# Design review of a minibinder against ClpS

This site on the ATP-dependent Clp protease adapter protein ClpS, from unclassified Spirulinaceae, posed a problem of mixed chemistry. Its helices presented methionines and valines among polar side chains, beside a loop bearing two aspartates. A binder had to cover the nonpolar surface while accommodating the polar groups around it.

Target sequence: MSTKVLDKPSVVEKTSTIRKPAPRYRVLLHNDDFNSMEYVVQTLMKTVAGLTQPQAVSIMMEAHNSGIALVITCALEHAEFYCETLCNHGLTSTIEPDE

Starting binder, 93 residues: EERRRRYLEIFKEFYEVFKEYYKEYSKENNDEKTKKMKRYLDFFEFMDQILKENDDEYDDDDLEFILDFLIYILRDVFGDDGDDLLRRLLRRR

Predicted complex (target, then binder):
Amino acid sequence: MSTKVLDKPSVVEKTSTIRKPAPRYRVLLHNDDFNSMEYVVQTLMKTVAGLTQPQAVSIMMEAHNSGIALVITCALEHAEFYCETLCNHGLTSTIEPDE
Amino acid sequence: EERRRRYLEIFKEFYEVFKEYYKEYSKENNDEKTKKMKRYLDFFEFMDQILKENDDEYDDDDLEFILDFLIYILRDVFGDDGDDLLRRLLRRR
């Protein structure tokens, strides 16, 4: 929740000589025979910012058909948050390195 | 546009056929297949509502993916007979 007052750290991003991209992680959704498909779709949309309804439906259908589906690829901290949030809502989710 | 209407008509016909089959099957059965069919039927009802209200958010590729899912479901529930049923639905339209 970032709408409240933030400590305003001065982020001095000096010219970096490091060109290596940040590690990325895949957030995966596993098949779910217990929750309704509607609940899965709605939970995906509420958890992953910017995910559209057609995208969430597609992810749910892929997980059903194949057993697993890619939800999003993102930085580790975001992937951990998404995975934890999905699991807290009763879904089965894991993360793995995008390499 | 004509292809989109065809896709939506196929979905609607499938939903109605599946709903009627579930009603007959569930009269005498309360097994794992019945539970699976009910779960699919609830999803089809959800999709029917959102396609009526938001069909322009779903492009032709989205609709094709939904139809592919219907094929998967027919095979999962009816085995090889599901392919014949889908072919009949596609030929009629």

All structures and outcomes here were computed, and none had experimental support. The binder met the target mainly through helices 2 and 3. Each mutant was compared with the parent sequence, meaning the best design up to that point, which stayed in place unless a mutant improved on it.

Mutant 1. In the predictions, swapping binder Met47 to Glu and Asp62 to Glu appeared to compromise binding severely. Met47 had rested against target Val57, while Asp62 only grazed target Pro54. The mutant could not be placed reliably on the target. A carboxylate beside valine was a plausible cause, although neither swap was tried alone.

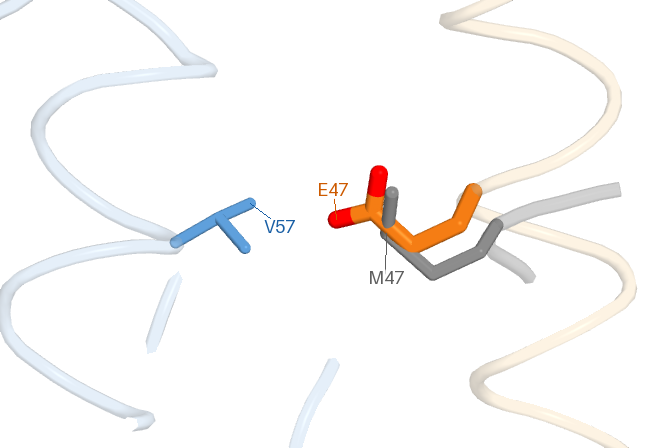
Binder Met47 to Glu near target Val57, with the old side chain gray, the new one orange and the target blue. The close-ups each come from a single predicted structure, whose polar contacts are dashed; a bond that most other predictions lack is treated as absent in the text.

Mutant 2. The computed effect of binder Ile50 to Leu and Tyr72 to Arg on binding was favorable. Leu50 kept the contact with target Gln53, against which binder Tyr58 now also packed. Arg72 retained the tyrosine's contact with target Asn65 but not with His64. Leucine's different branching may have improved the fit around Gln53, though either swap could have supplied the gain. Both entered the parent sequence.

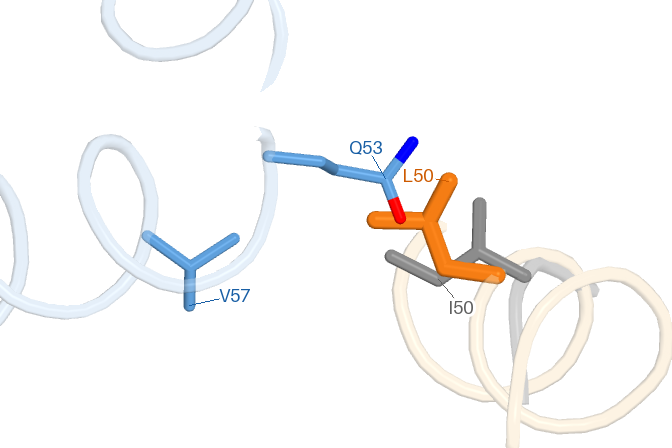
Binder Ile50 to Leu, with target Gln53 and Val57.

Mutant 3. With binder Phe46 to Leu and Asp62 to Thr, predicted affinity fell sharply. Phe46 had spanned target Glu38 and Val41, whereas leucine reached only Glu38. Thr62 merely brushed target Pro54 and Ser58. Binder Phe43 picked up target Val57 and Met61, but binder Tyr58 lost its packing against target Gln53. Uncovering the nonpolar Val41 probably contributed to the decline.

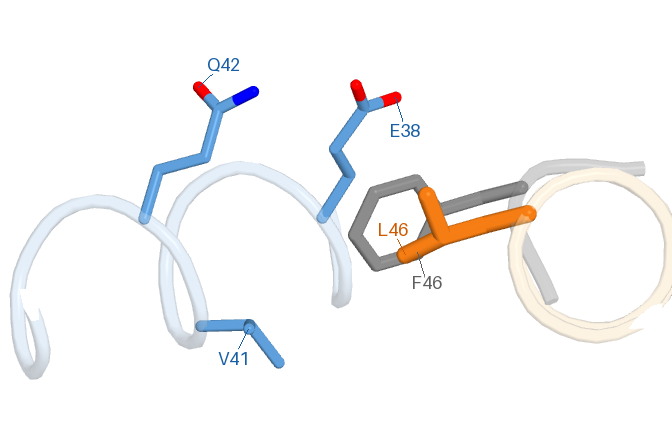
Binder Phe46 to Leu, with target Glu38, Val41 and Gln42.

Mutant 4. Binder Arg39 to Glu with Phe43 to Tyr was predicted to come out far behind the parent sequence. Arg39 had formed a salt bridge with target Asp33 and hydrogen bonds to the backbone of target Asp32 and Asn35. Phe43 had lain against target Met37 and Met60. No dependable complex emerged. Glutamate presumably repelled the acidic loop, and the tyrosine hydroxyl may have suited the methionines poorly.

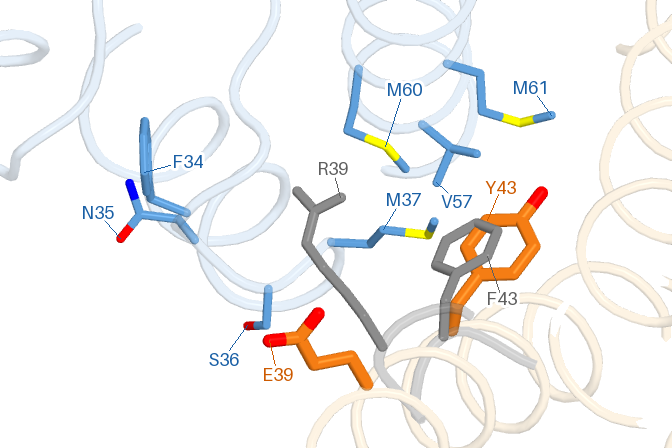
Binder Arg39 to Glu and Phe43 to Tyr, with target Phe34, Asn35, Ser36, Met37, Val57, Met60 and Met61.

Mutant 5. Swapping Arg39 to Trp and Phe43 to Trp rendered the modelled binder much less sticky toward the target. Trp39 lay against target Met37 and His64, giving up arginine's bonds to the loop. Trp43 kept target Met37 but traded Met60 for Met61. Binder Tyr40 lost its contact with Met37 and its hydrogen bond to His64, and binder Ile66 left Met61, suggesting that the bulky rings displaced their neighbors.

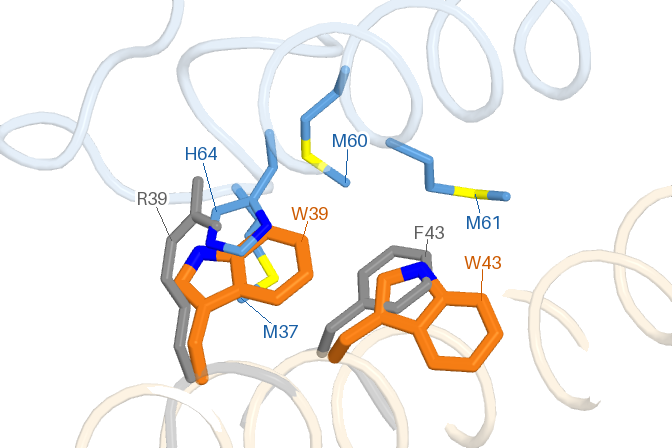
Binder Arg39 to Trp and Phe43 to Trp, with the old binder overlaid on the new pose beside target Met37, Met60, Met61 and His64.

Mutant 6. Tyr40 to Met and Phe65 to Tyr in the binder were expected to lower affinity greatly. Tyr40 had packed against target Met37 and His64 and hydrogen-bonded to the histidine, but methionine found no lasting partner. Tyr65 stayed on target Ser58 and Met61 and formed a hydrogen bond to target Glu62. Binder Ile73 reached His64, while binder Tyr58 lost its packing against target Gln53. Losing Tyr40's ring and hydroxyl likely outweighed the additions.

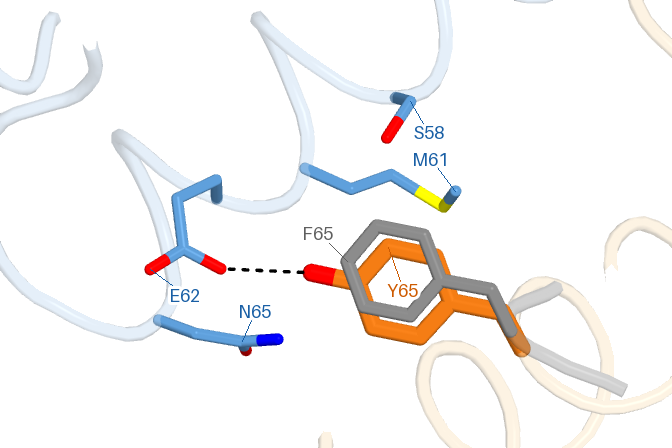
Binder Phe65 to Tyr, with target Ser58, Met61, Glu62 and Asn65.

Mutant 7. As modelled, binder Phe46 to Ala and Arg72 to Ser appeared to weaken binding drastically. The original side chains had reached target Glu38 and Val41, and target Asn65, respectively. Both replacements were probably too short to do so, but the mutant's placement was too uncertain to tell.

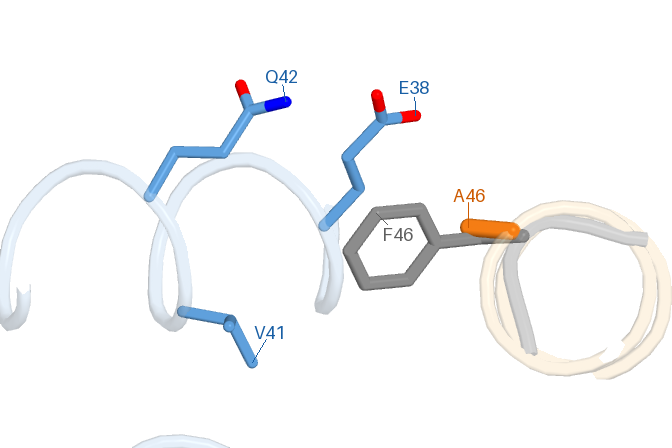
Binder Phe46 to Ala, overlaid on the parent's pose beside target Glu38, Val41 and Gln42.

Mutant 8. The predicted effect of binder Glu57 to Leu and Phe65 to Lys on binding was favorable. Leu57 packed against target Pro54 as glutamate had, plausibly offering that nonpolar ring a better partner. Lys65 only skimmed target Ser58 and Met61, where phenylalanine had packed against both and against target Glu62. The aromatic ring was thus dispensable in this pairing, though the credit could not be divided. Both swaps were carried forward.

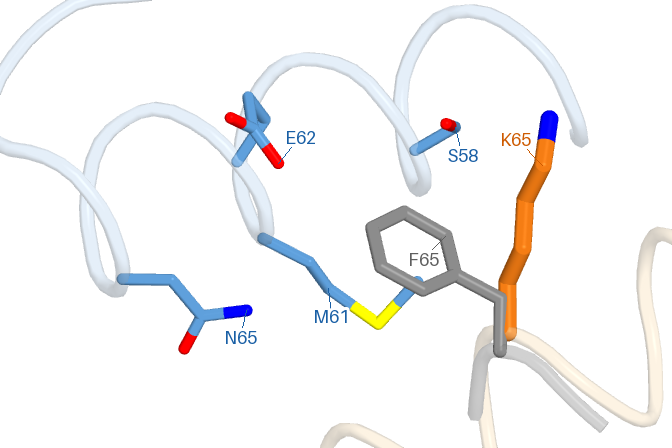
Binder Phe65 to Lys, with target Ser58, Met61, Glu62 and Asn65.

Mutant 9. With binder Arg39 to Thr and Asp62 to Met, computed affinity fell. Thr39 kept neither arginine's hydrogen bonds to the target loop nor its packing against target Asp33 and Met37. Met62 extended the aspartate's contact with target Pro54 to Val57 and Ser58. The added packing apparently could not make up for releasing the loop.

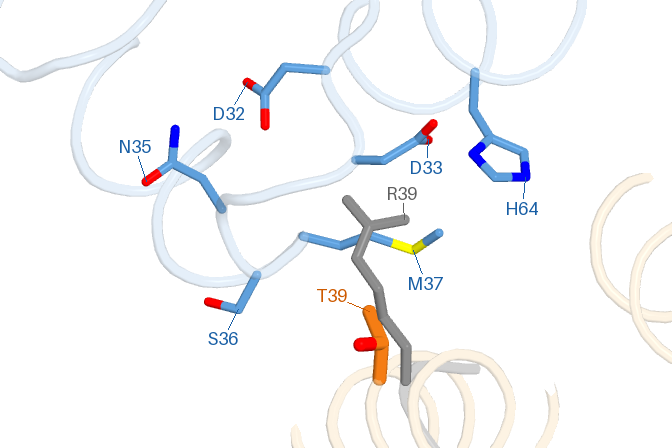
Binder Arg39 to Thr, with target Asp32, Asp33, Asn35, Ser36, Met37 and His64.

Mutant 10. Binder Met47 to Leu with Ile66 to Val was predicted to come out about level with the parent sequence. Leu47 still met target Val57, and Val66 still met target Met61. Both swaps preserved nonpolar character and the same partners, consistent with the neutral result. The pair was not adopted.

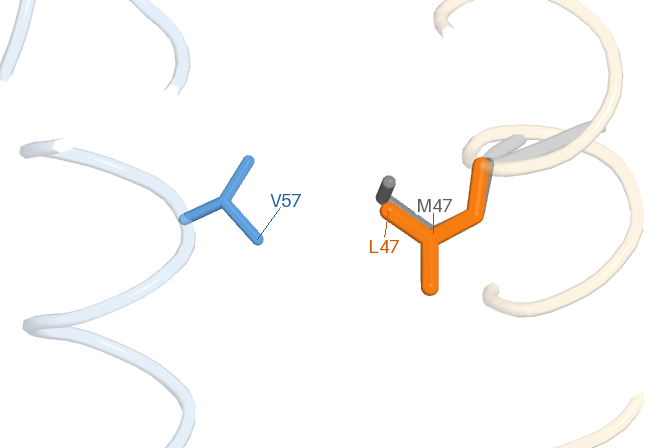
Binder Met47 to Leu, with target Val57.

Mutant 11. Swapping Ile66 to Pro and Arg72 to His made the modelled binder far less sticky. Pro66 scarcely reached target Met61, which isoleucine had covered. His72 kept target Asn65 and hydrogen-bonded to target His64, while binder Lys65 bonded to target Ser58. However, binder Phe46 lost target Val41, and binder Tyr58 lost target Gln53. Proline, lacking a backbone amide hydrogen, may have distorted helix 3 and shifted the wider interface.

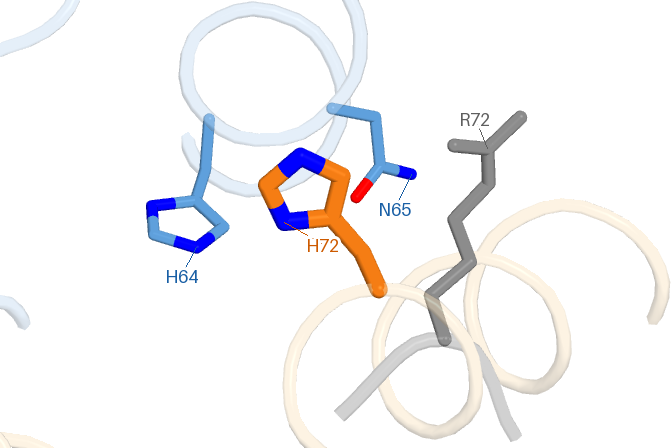
Binder Arg72 to His, with target His64 and Asn65.

Mutant 12. Arg39 to Lys and Phe43 to Leu in the binder were expected to lower affinity. Lysine kept the positive charge but only grazed the target loop, losing the backbone hydrogen bonds. Leu43 still touched target Met37 and Met60, though binder Met47 left target Val57 and binder Phe69 left Met37. Charge alone seemed a poor substitute for arginine's broad guanidinium group, but the smaller Leu43 may have shared the blame.

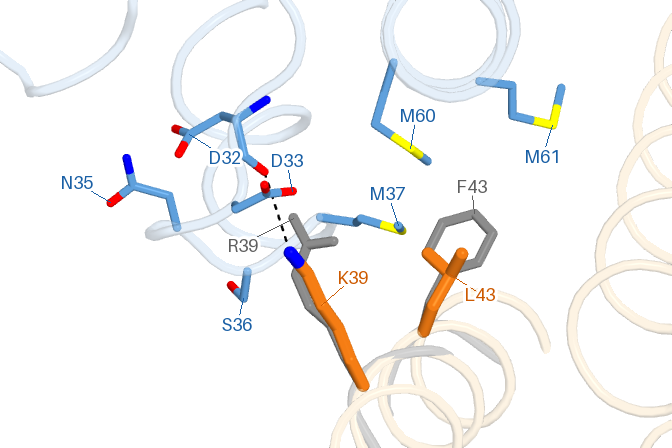
Binder Arg39 to Lys and Phe43 to Leu, with target Asp32, Asp33, Asn35, Ser36, Met37, Met60 and Met61.

Mutant 13. In the predictions, binder Tyr40 to Asn and Phe43 to Leu appeared to compromise binding badly. Asn40 preserved the hydrogen bond to target His64 but not the ring's packing against it and target Met37. Leu43 added target Met61 and His64, and binder Phe46 gained target Met37 and Met60. Meanwhile binder Phe69 lost Met37 and His64, and binder Arg72 lost target Asn65. Removing both rings seemingly let helix 2 resettle at the expense of helix 3.

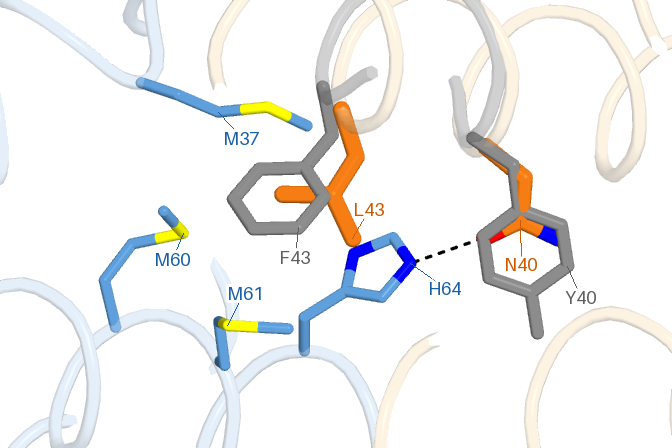
Binder Phe43 to Leu and Tyr40 to Asn, with the old binder overlaid on the new pose beside target Met37, Met60, Met61 and His64.

Mutant 14. The computed effect of binder Phe46 to Gln and Arg72 to Tyr on binding was strongly detrimental. Gln46 hydrogen-bonded to target Glu38 but gave up target Val41, and binder Arg39 slipped off target Met37. Tyr72 regained its original contacts with target His64 and Asn65. Since the starting design had accommodated that tyrosine, the loss of nonpolar cover at position 46 was the likelier cause.

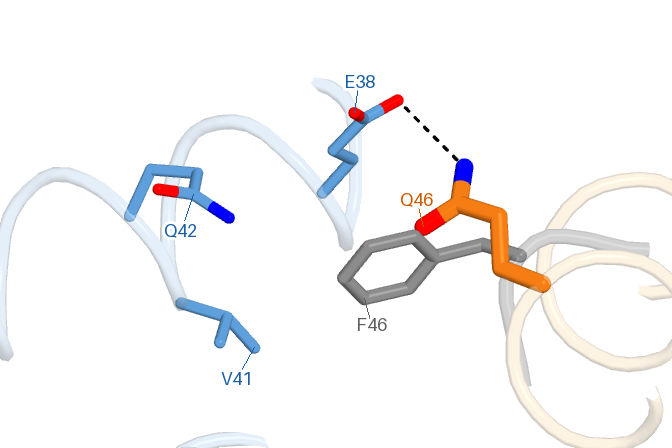
Binder Phe46 to Gln, with target Glu38, Val41 and Gln42.

Mutant 15. With binder Phe43 to Tyr and Leu50 to Phe, predicted affinity dropped steeply. As with the earlier mutant containing Tyr43, no trustworthy binding arrangement was found. Burying a hydroxyl against target Met37 and Met60 may have been costly, though a ring replacing Leu50 could also have crowded target Gln53.

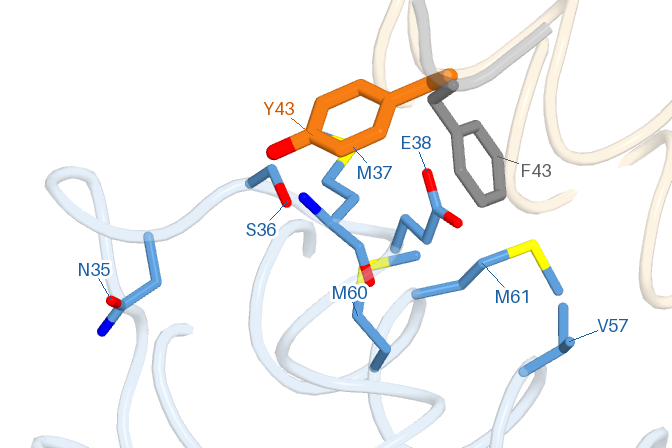
Binder Phe43 to Tyr, overlaid on the parent's pose beside target Asn35, Ser36, Met37, Glu38, Val57, Met60 and Met61.

Mutant 16. Binder Met47 to Leu with Leu67 to Ile was predicted to come out ahead of the parent sequence. Leu47 kept the contact with target Val57, and position 67 in helix 3 had no persistent target partner before or after. The contacts did not explain the gain. Leu47 had given a level result alongside Val66, so the accompanying swap seemed to matter, perhaps through packing within the binder. Both swaps were kept.

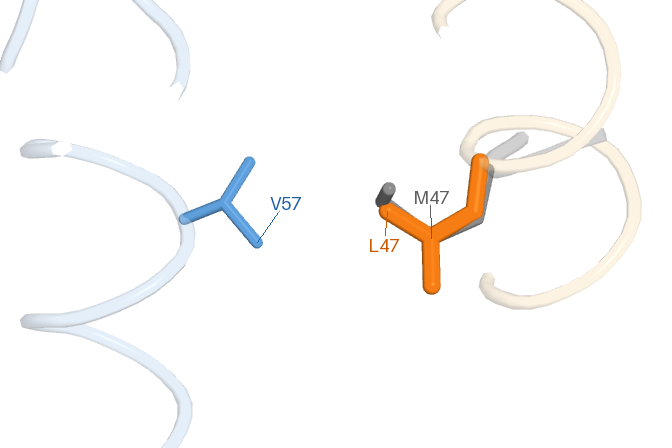
Binder Met47 to Leu, beside target Val57.

Mutant 16 was the best design overall, with predicted binding far better than at the start. It carried Met47 to Leu, Ile50 to Leu, Glu57 to Leu, Phe65 to Lys, Leu67 to Ile and Tyr72 to Arg, and its interface was modelled with confidence.

Final sequence: EERRRRYLEIFKEFYEVFKEYYKEYSKENNDEKTKKMKRYLDFFEFLDQLLKENDDLYDDDDLEKIIDFLIRILRDVFGDDGDDLLRRLLRRR

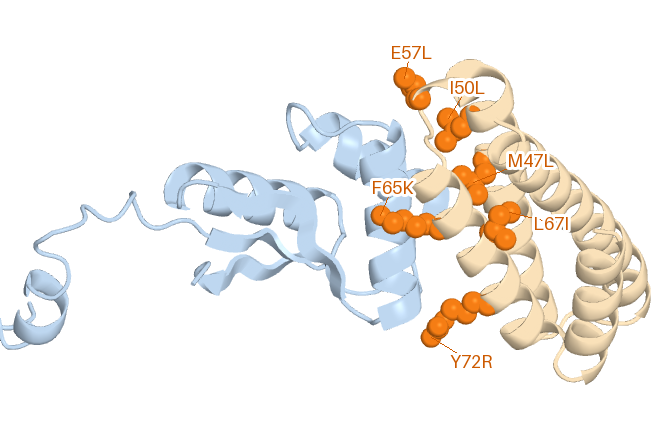
The whole final complex, with the target pale blue, the binder pale orange and the side chains that differ from the start as orange spheres.

The predictions favored a binder that held the acidic loop with arginine and covered the target's methionines and Val41 with aromatic rings, although paired swaps left each position's role an inference. On binder helix 2, Arg39 bonded to the loop, Tyr40 both packed against and hydrogen-bonded to target His64, Phe43 covered target Met37 and Met60, and Phe46 spanned target Glu38 and Val41. Binder Phe69, against target Met37, Met61, His64 and Asn65, and binder Tyr58, against target Gln53 and Pro54, also carried the interface but were never varied.

Around this center, the predictions favored leucines at binder positions 47, 50 and 57, facing target Val57, Gln53 and Pro54, and a branched nonpolar residue at 66 against target Met61. They accommodated positive side chains at binder positions 65 and 72. They disfavored every mutant that replaced binder Arg39, Tyr40, Phe43 or Phe46, even conservatively, as well as those with glutamate at 47 or proline at 66. New hydrogen bonds elsewhere did not rescue predicted affinity once the central packing was disturbed.